The binder, a nanobody, covers a surface of a Pseudomonas RnfH family protein made up of a β-strand and the helical stretch beside it. All structures and effects on binding here are computed predictions, presumably reasonable but not measured.

Target sequence: MAEHLAIEVALALPERQWLLSLELEEGATVAQAVLASGLLDQLTPEQREGYRVGIFGKQVAKPEERTLLEGERVEIYRPLLADPKESRKRRAEKARAKAGL

Starting nanobody: EVQLVESGGGLVQAGGSLRLFCAASGFTFSDAVMAWLRQAPGKRREWVAYITPGGNPLYADSVRDRFTISRDNAKNTVSLQMNSLKPEDTAIYFCAAFDYDPGGNPYRQTVKIHWGQGTQVTVSS

Computed backbone of the complex, before any changes:
Amino acid sequence: MAEHLAIEVALALPERQWLLSLELEEGATVAQAVLASGLLDQLTPEQREGYRVGIFGKQVAKPEERTLLEGERVEIYRPLLADPKESRKRRAEKARAKAGL
Amino acid sequence: EVQLVESGGGLVQAGGSLRLFCAASGFTFSDAVMAWLRQAPGKRREWVAYITPGGNPLYADSVRDRFTISRDNAKNTVSLQMNSLKPEDTAIYFCAAFDYDPGGNPYRQTVKIHWGQGTQVTVSS
Repeated sequence: MAEHLAIEVALALPERQWLLSLELEEGATVAQAVLASGLLDQLTPEQREGYRVGIFGKQVAKPEERTLLEGERVEIYRPLLADPKESRKRRAEKARAKAGL
Repeated sequence: EVQLVESGGGLVQAGGSLRLFCAASGFTFSDAVMAWLRQAPGKRREWVAYITPGGNPLYADSVRDRFTISRDNAKNTVSLQMNSLKPEDTAIYFCAAFDYDPGGNPYRQTVKIHWGQGTQVTVSS
């Protein structure tokens, strides 16, 4: 108990919401909570590449580095993919990632 | 009774490869998020790789492009292929399972964590 953190992970989609309670080891990060929740499986493959996370409404810039505190709620946000004109940048990035292997 | 049993550890030279295995029993493996963590001497345990029930992996930056996590839901095993090993990869590697019921009530479920005993990986320079 003293070596565990009680935290929550939330995901809201248009038709459904999840709110899961997790007990993680002290020192666990936001990224670990997201993965441990299993909730990324509710996102499409594209959404999984670009999702964002927050704690109590504030975005976390580096989820792999942000350690959690007792009682925090991690919030998973779907990516904002409403910019087709910016797809040129994404195509270049995707092509480079694919070609670089 | 939940059991996670790691194997495949050992001594290897820098630049070499090892494949770790974790055999799981006592819970619904196909519903669990599976993970590998490691603990180097004098350090806190850190996450290495995760894989969701749907097969979606994520890696720590220090191992990305060198390690590959995979799962076999028919055999209840998860594995970690470790390539291009470095002395800093020396650690005890633990298998972990995050056990919950995704088909049950998705609101207010508690995720349970199961841990293996660990397997030693030593990378000599």

Numbering runs sequentially along each chain and follows no antibody scheme. At the start, the binder's CDR3 loop pairs backbone to backbone with the target strand at Leu19 and Ser21, while CDR2 lies over the helical stretch around target Leu35 and Asp41.

The first step scores V111F with I113L, both in CDR3. Predicted verdict: loss. Binder Val111 pairs with target Ser21 and rests on Leu22, and binder Ile113 rests on target Leu24. The variant cannot be placed reliably. Phenylalanine may be too bulky here, though both substitutions also remove β-branched residues, which suit strands. The starting design stays.

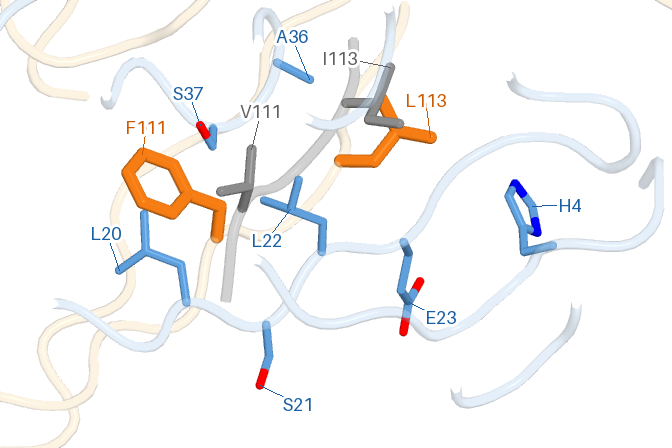
V111F and I113L near target Ser21, Leu22 and Glu23, with old side chains gray, new ones orange and target residues blue. Only one of the repeated predictions is pictured each time, with dashes for its possible hydrogen bonds; the description keeps to bonds found in a majority of the models.

With P53G in CDR2 and F98Y in CDR3 in place, predicted binding rises. Binder Pro53 only grazes target Asp41, whereas glycine gives it a backbone hydrogen bond, plausibly through the amide hydrogen that proline lacks. Binder Tyr98 lies against target Leu24 and Ala36, as phenylalanine does. Among other shifts, binder Arg44 gains a salt bridge to target Glu26. Neither substitution is tested alone, and both carry forward.

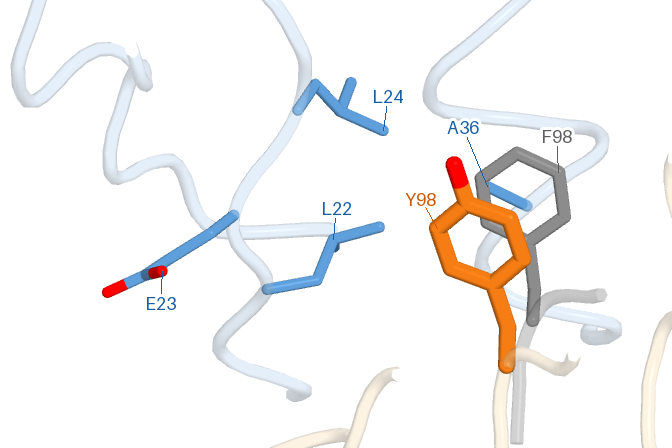
F98Y beside target Leu24 and Ala36.

The CDR3 variant Y100I with P102S is set against the best design so far, and its modelled binding is about the same. Binder Tyr100 leans on target Leu20, and the backbone of binder Pro102 hydrogen-bonds to target Arg16. Neither replacement holds a steady contact, which suggests that these interactions contribute little. The pair is not kept.

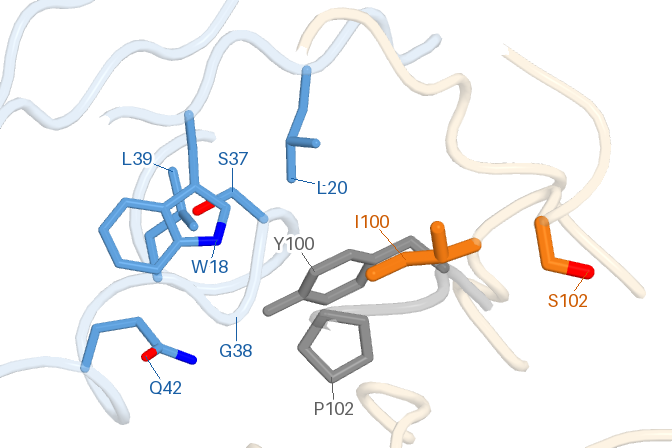
Y100I and P102S with target Trp18, Leu20 and Gln42.

The binder with Y100D and V111P should bind far less avidly than the best design so far, by prediction. No dependable complex emerges. Binder Val111 touches target Leu20 and Leu22 and pairs with Ser21, and proline would likely disrupt that pairing. A charged aspartate near target Leu20 could also contribute.

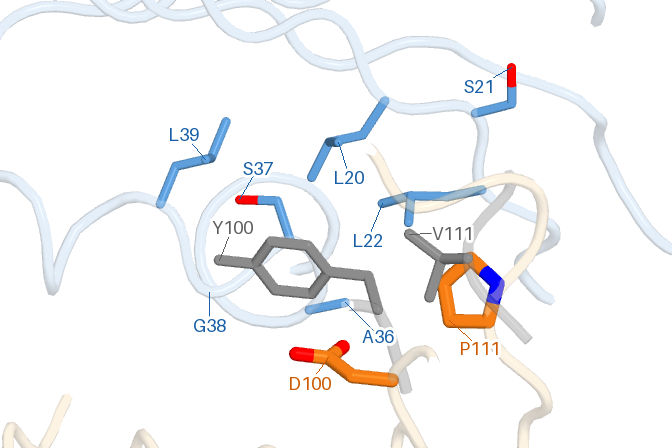
V111P and Y100D near target Leu20, Ser21 and Leu22.

When T52N in CDR2 and Y100F are introduced, the computed complex is far weaker, and its geometry is uncertain. Binder Thr52 hydrogen-bonds to target Asp41, and the longer asparagine may not fit that arrangement. Losing the hydroxyl of binder Tyr100 looks milder, but this step cannot separate the two.

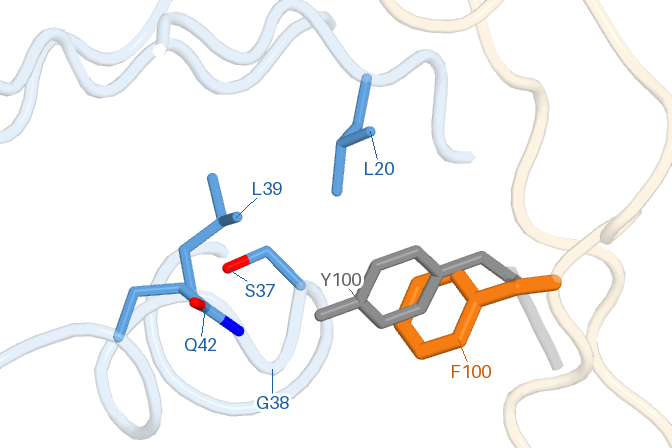
Y100F with target Leu20, Gly38 and Leu39.

The next step scores V33M in CDR1 with P102Y in CDR3. Predicted verdict: a large loss. Binder Val33 sits against target Ala36, and binder Pro102 bonds through its backbone to target Arg16. Methionine may crowd the helix, or removing proline may loosen the loop, but without a trustworthy structure both ideas remain conjecture.

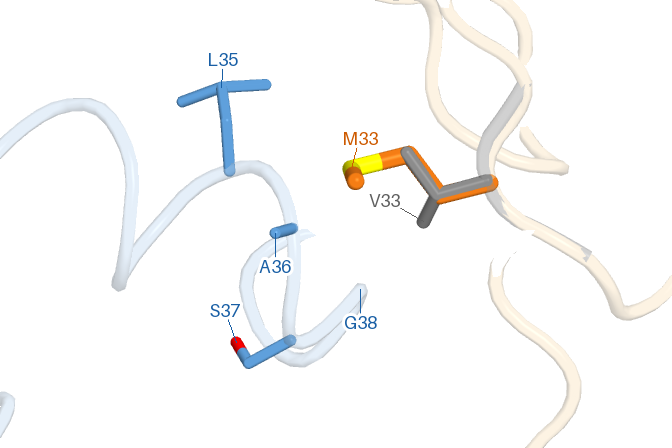
V33M, laid onto the earlier design's pose, near target Leu35 and Ala36.

With T52M alone in place, predicted binding falls. Methionine lies against target Leu40 and Asp41 but cannot supply threonine's hydrogen bond to Asp41, and binder Asn56 loses its own bond to that residue. The carboxylate appears better served by a small hydroxyl side chain at this position than by added nonpolar contact.

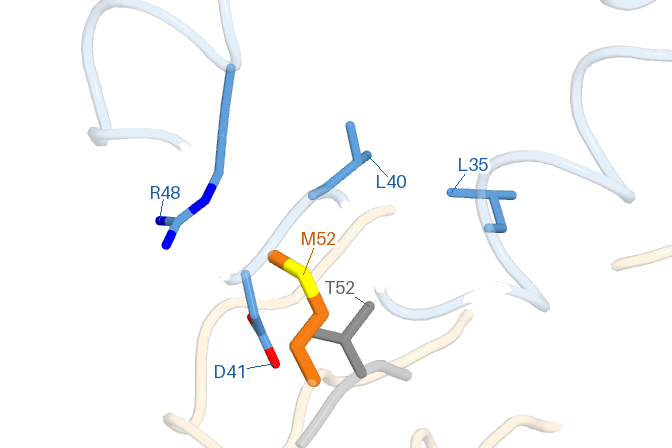
T52M beside target Leu40 and Asp41.

The variant with L58M in CDR2 and Y100S is compared with the best design so far, and its modelled binding is inferior. Binder residue 58 keeps target Leu35 but trades Ala31 for Leu40, and serine lets go of target Leu20. Binder Gln109 also loses its backbone bond to target Leu19. Since the Y100I variant gives up the same Leu20 contact at no evident cost, methionine is the likelier cause, though it is not isolated.

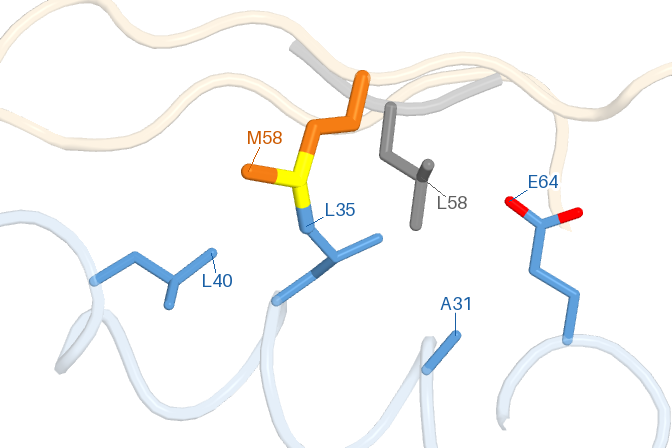
L58M among target Ala31, Leu35 and Leu40.

The binder with Y50E in CDR2 is expected to bind far less avidly than the best design so far. Tyrosine spans target Gln32, Leu35 and Ala36, while glutamate reaches only Leu35. Binder Gly53 and Asn56 also lose their hydrogen bonds to target Asp41. A charge on this largely nonpolar helix face probably costs packing and unsettles the neighbouring loop.

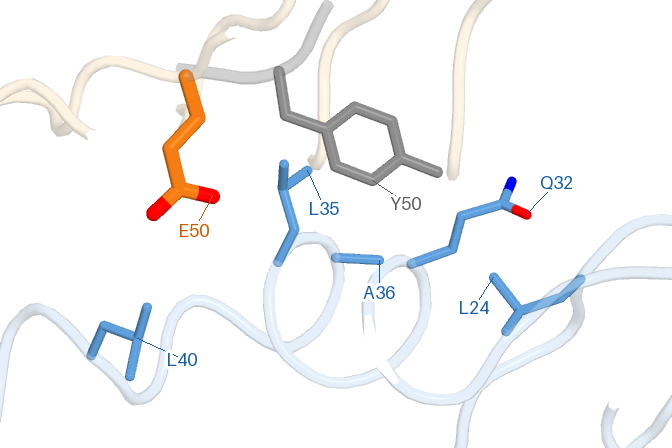
Y50E facing target Gln32, Leu35 and Ala36.

When Y50W and G54N are introduced in CDR2, the predicted complex is weaker. Tryptophan retains target Gln32 and Ala36 but misses Leu35. Binder Asn54 keeps glycine's backbone bond to target Asp41 and adds a side-chain bond, while binder Asn56 loses its bond there and binder Tyr98 leaves target Leu24. The extra polar contact apparently fails to offset these losses.

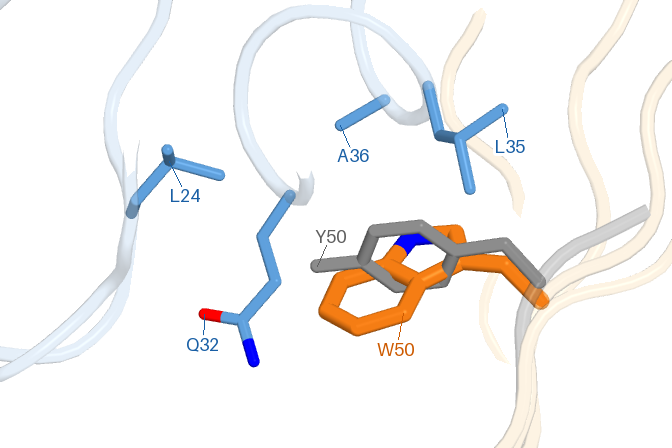
Y50W with target Leu24, Gln32, Leu35 and Ala36.

Y98N, in CDR3, is scored alone. Predicted verdict: a large loss. The tyrosine ring bridges target Leu24 on the strand and Ala36 on the helix, and with asparagine no reliable binding arrangement appears. Phenylalanine makes the same contacts as tyrosine, so the aromatic ring is probably what matters.

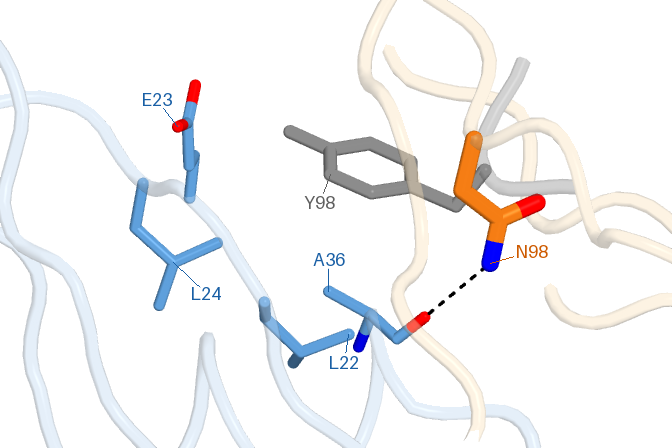
Y98N near target Leu24 and Ala36.

With N56I in place in CDR2, predicted binding rises sharply. Asparagine's hydrogen bond to target Asp41 gives way to isoleucine nestling against target Leu40 and Arg48. The leucine and the aliphatic stem of the arginine seem to offer a nonpolar ledge, while other CDR2 residues still satisfy Asp41. This variant becomes the best design so far.

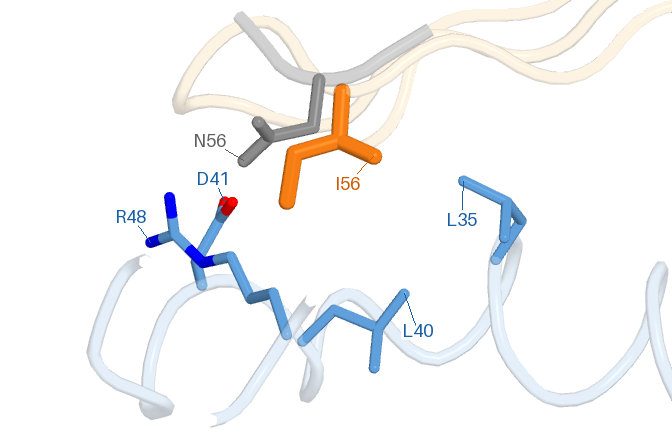
N56I among target Leu40, Asp41 and Arg48.

The variant with P57I in CDR2 and Y100R is set against that design, and its computed binding is superior. Binder residue 57 only brushes target Leu35 either way, and arginine rests on target Leu20 as tyrosine does. A backbone bond to target Leu19 passes from binder Pro106 to Tyr107, and binder Arg108 loses a salt bridge to target Glu8. These contacts do not clearly explain the gain. Both substitutions carry forward.

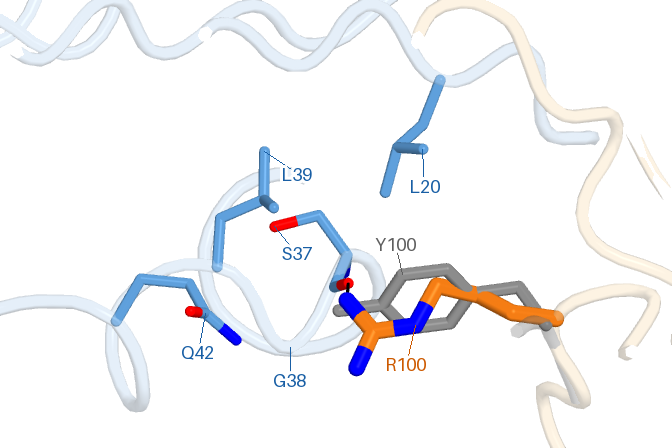
Y100R with target Leu20, Gly38 and Gln42.

The binder with G53R and I56E is predicted to bind less avidly than the best design so far. Arginine preserves the backbone bond to target Asp41 and adds packing there, but binder Thr52 loses its hydrogen bond to that residue. Glutamate touches target Leu40 and Arg48, like isoleucine, without forming a salt bridge. Crowding at Asp41 or a charge on the nonpolar ledge could be responsible.

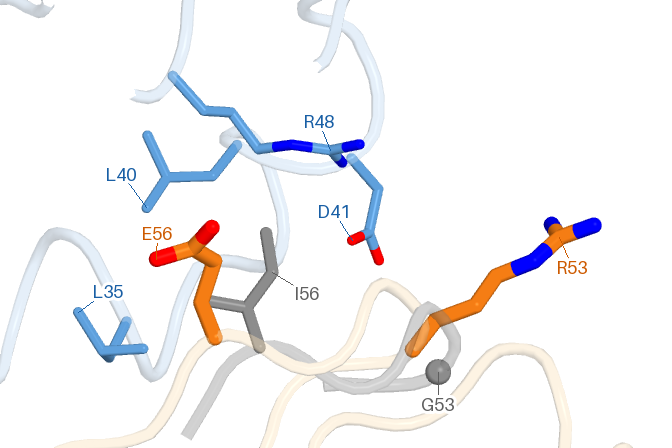
I56E and G53R around target Leu40, Asp41 and Arg48.

When Y107Q and T110Y are introduced in CDR3, the modelled complex is about as tight as before. Glutamine gives up tyrosine's packing against target Gln17 and Leu19 but keeps the backbone bond to Leu19. Binder Tyr110 settles on target Ser21, which threonine hardly reaches. Either backbone pairing dominates here or the changes cancel. Neither is kept.

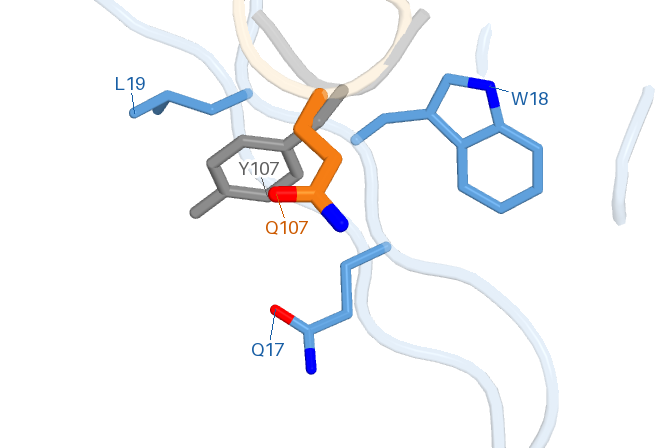
Y107Q alongside target Gln17, Trp18 and Leu19.

V33T is scored with R100S. Predicted verdict: neutral. Threonine, close to valine in shape, stays against target Ala36 and adds a hydrogen bond to the backbone of target Leu35, while serine loses arginine's contact with target Leu20. The effects may be small or offsetting, and the best design so far stands.

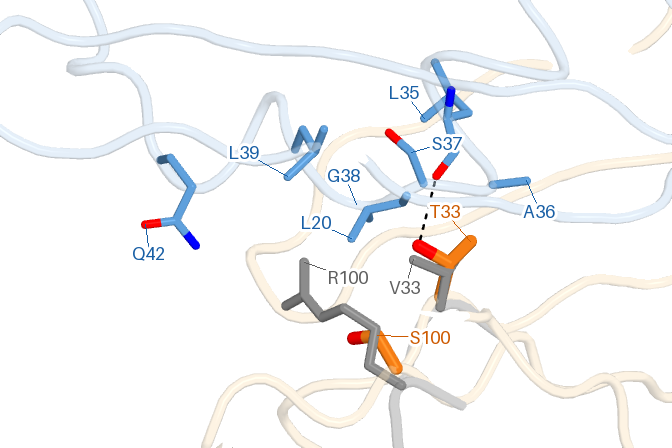
V33T and R100S near target Leu20, Leu35 and Ala36.

The best design overall carries P53G, N56I, P57I, F98Y and Y100R. Its interface is modelled with confidence, and its predicted binding ranks far above that of the start.

Final sequence: EVQLVESGGGLVQAGGSLRLFCAASGFTFSDAVMAWLRQAPGKRREWVAYITGGGIILYADSVRDRFTISRDNAKNTVSLQMNSLKPEDTAIYFCAAYDRDPGGNPYRQTVKIHWGQGTQVTVSS

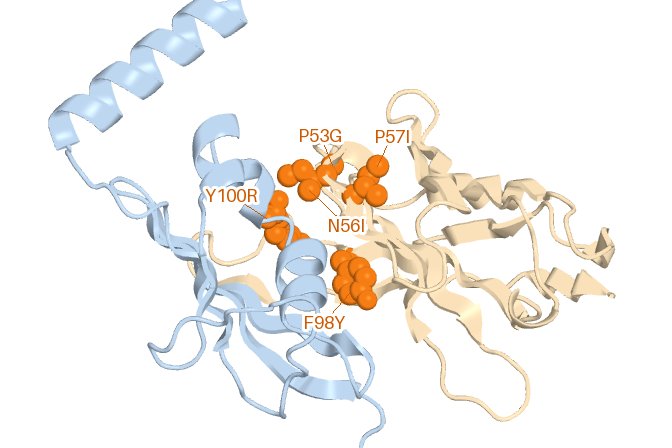
The final complex, with the target pale blue, the binder pale orange and side chains that differ from the start as orange spheres.

The predictions favor a binder that holds both the strand and the helical stretch. Along the strand, they favor CDR3 backbone pairing from binder residues 107, 109 and 111 to target Leu19 and Ser21, with a compact valine at 111. An aromatic ring at binder 98 joins the two surfaces through target Leu24 and Ala36. Over the helix, the preferred binder residues are tyrosine at 50, probably leucine at 58, and a small β-branched residue at 33. Target Asp41 is best met by binder Thr52 and the backbones of Gly53 and Gly54, with a hydrophobic residue at binder 56 against target Leu40 and Arg48. Side chains at binder 100, 107 and 110 appear more open to change.

The predictions disfavor glutamate at binder 50, methionine at 52 and a small polar residue in place of the ring at 98. On the weaker evidence of paired substitutions, they also disfavor proline at 111, extra bulk at 33 or 111, and a negative charge at 56.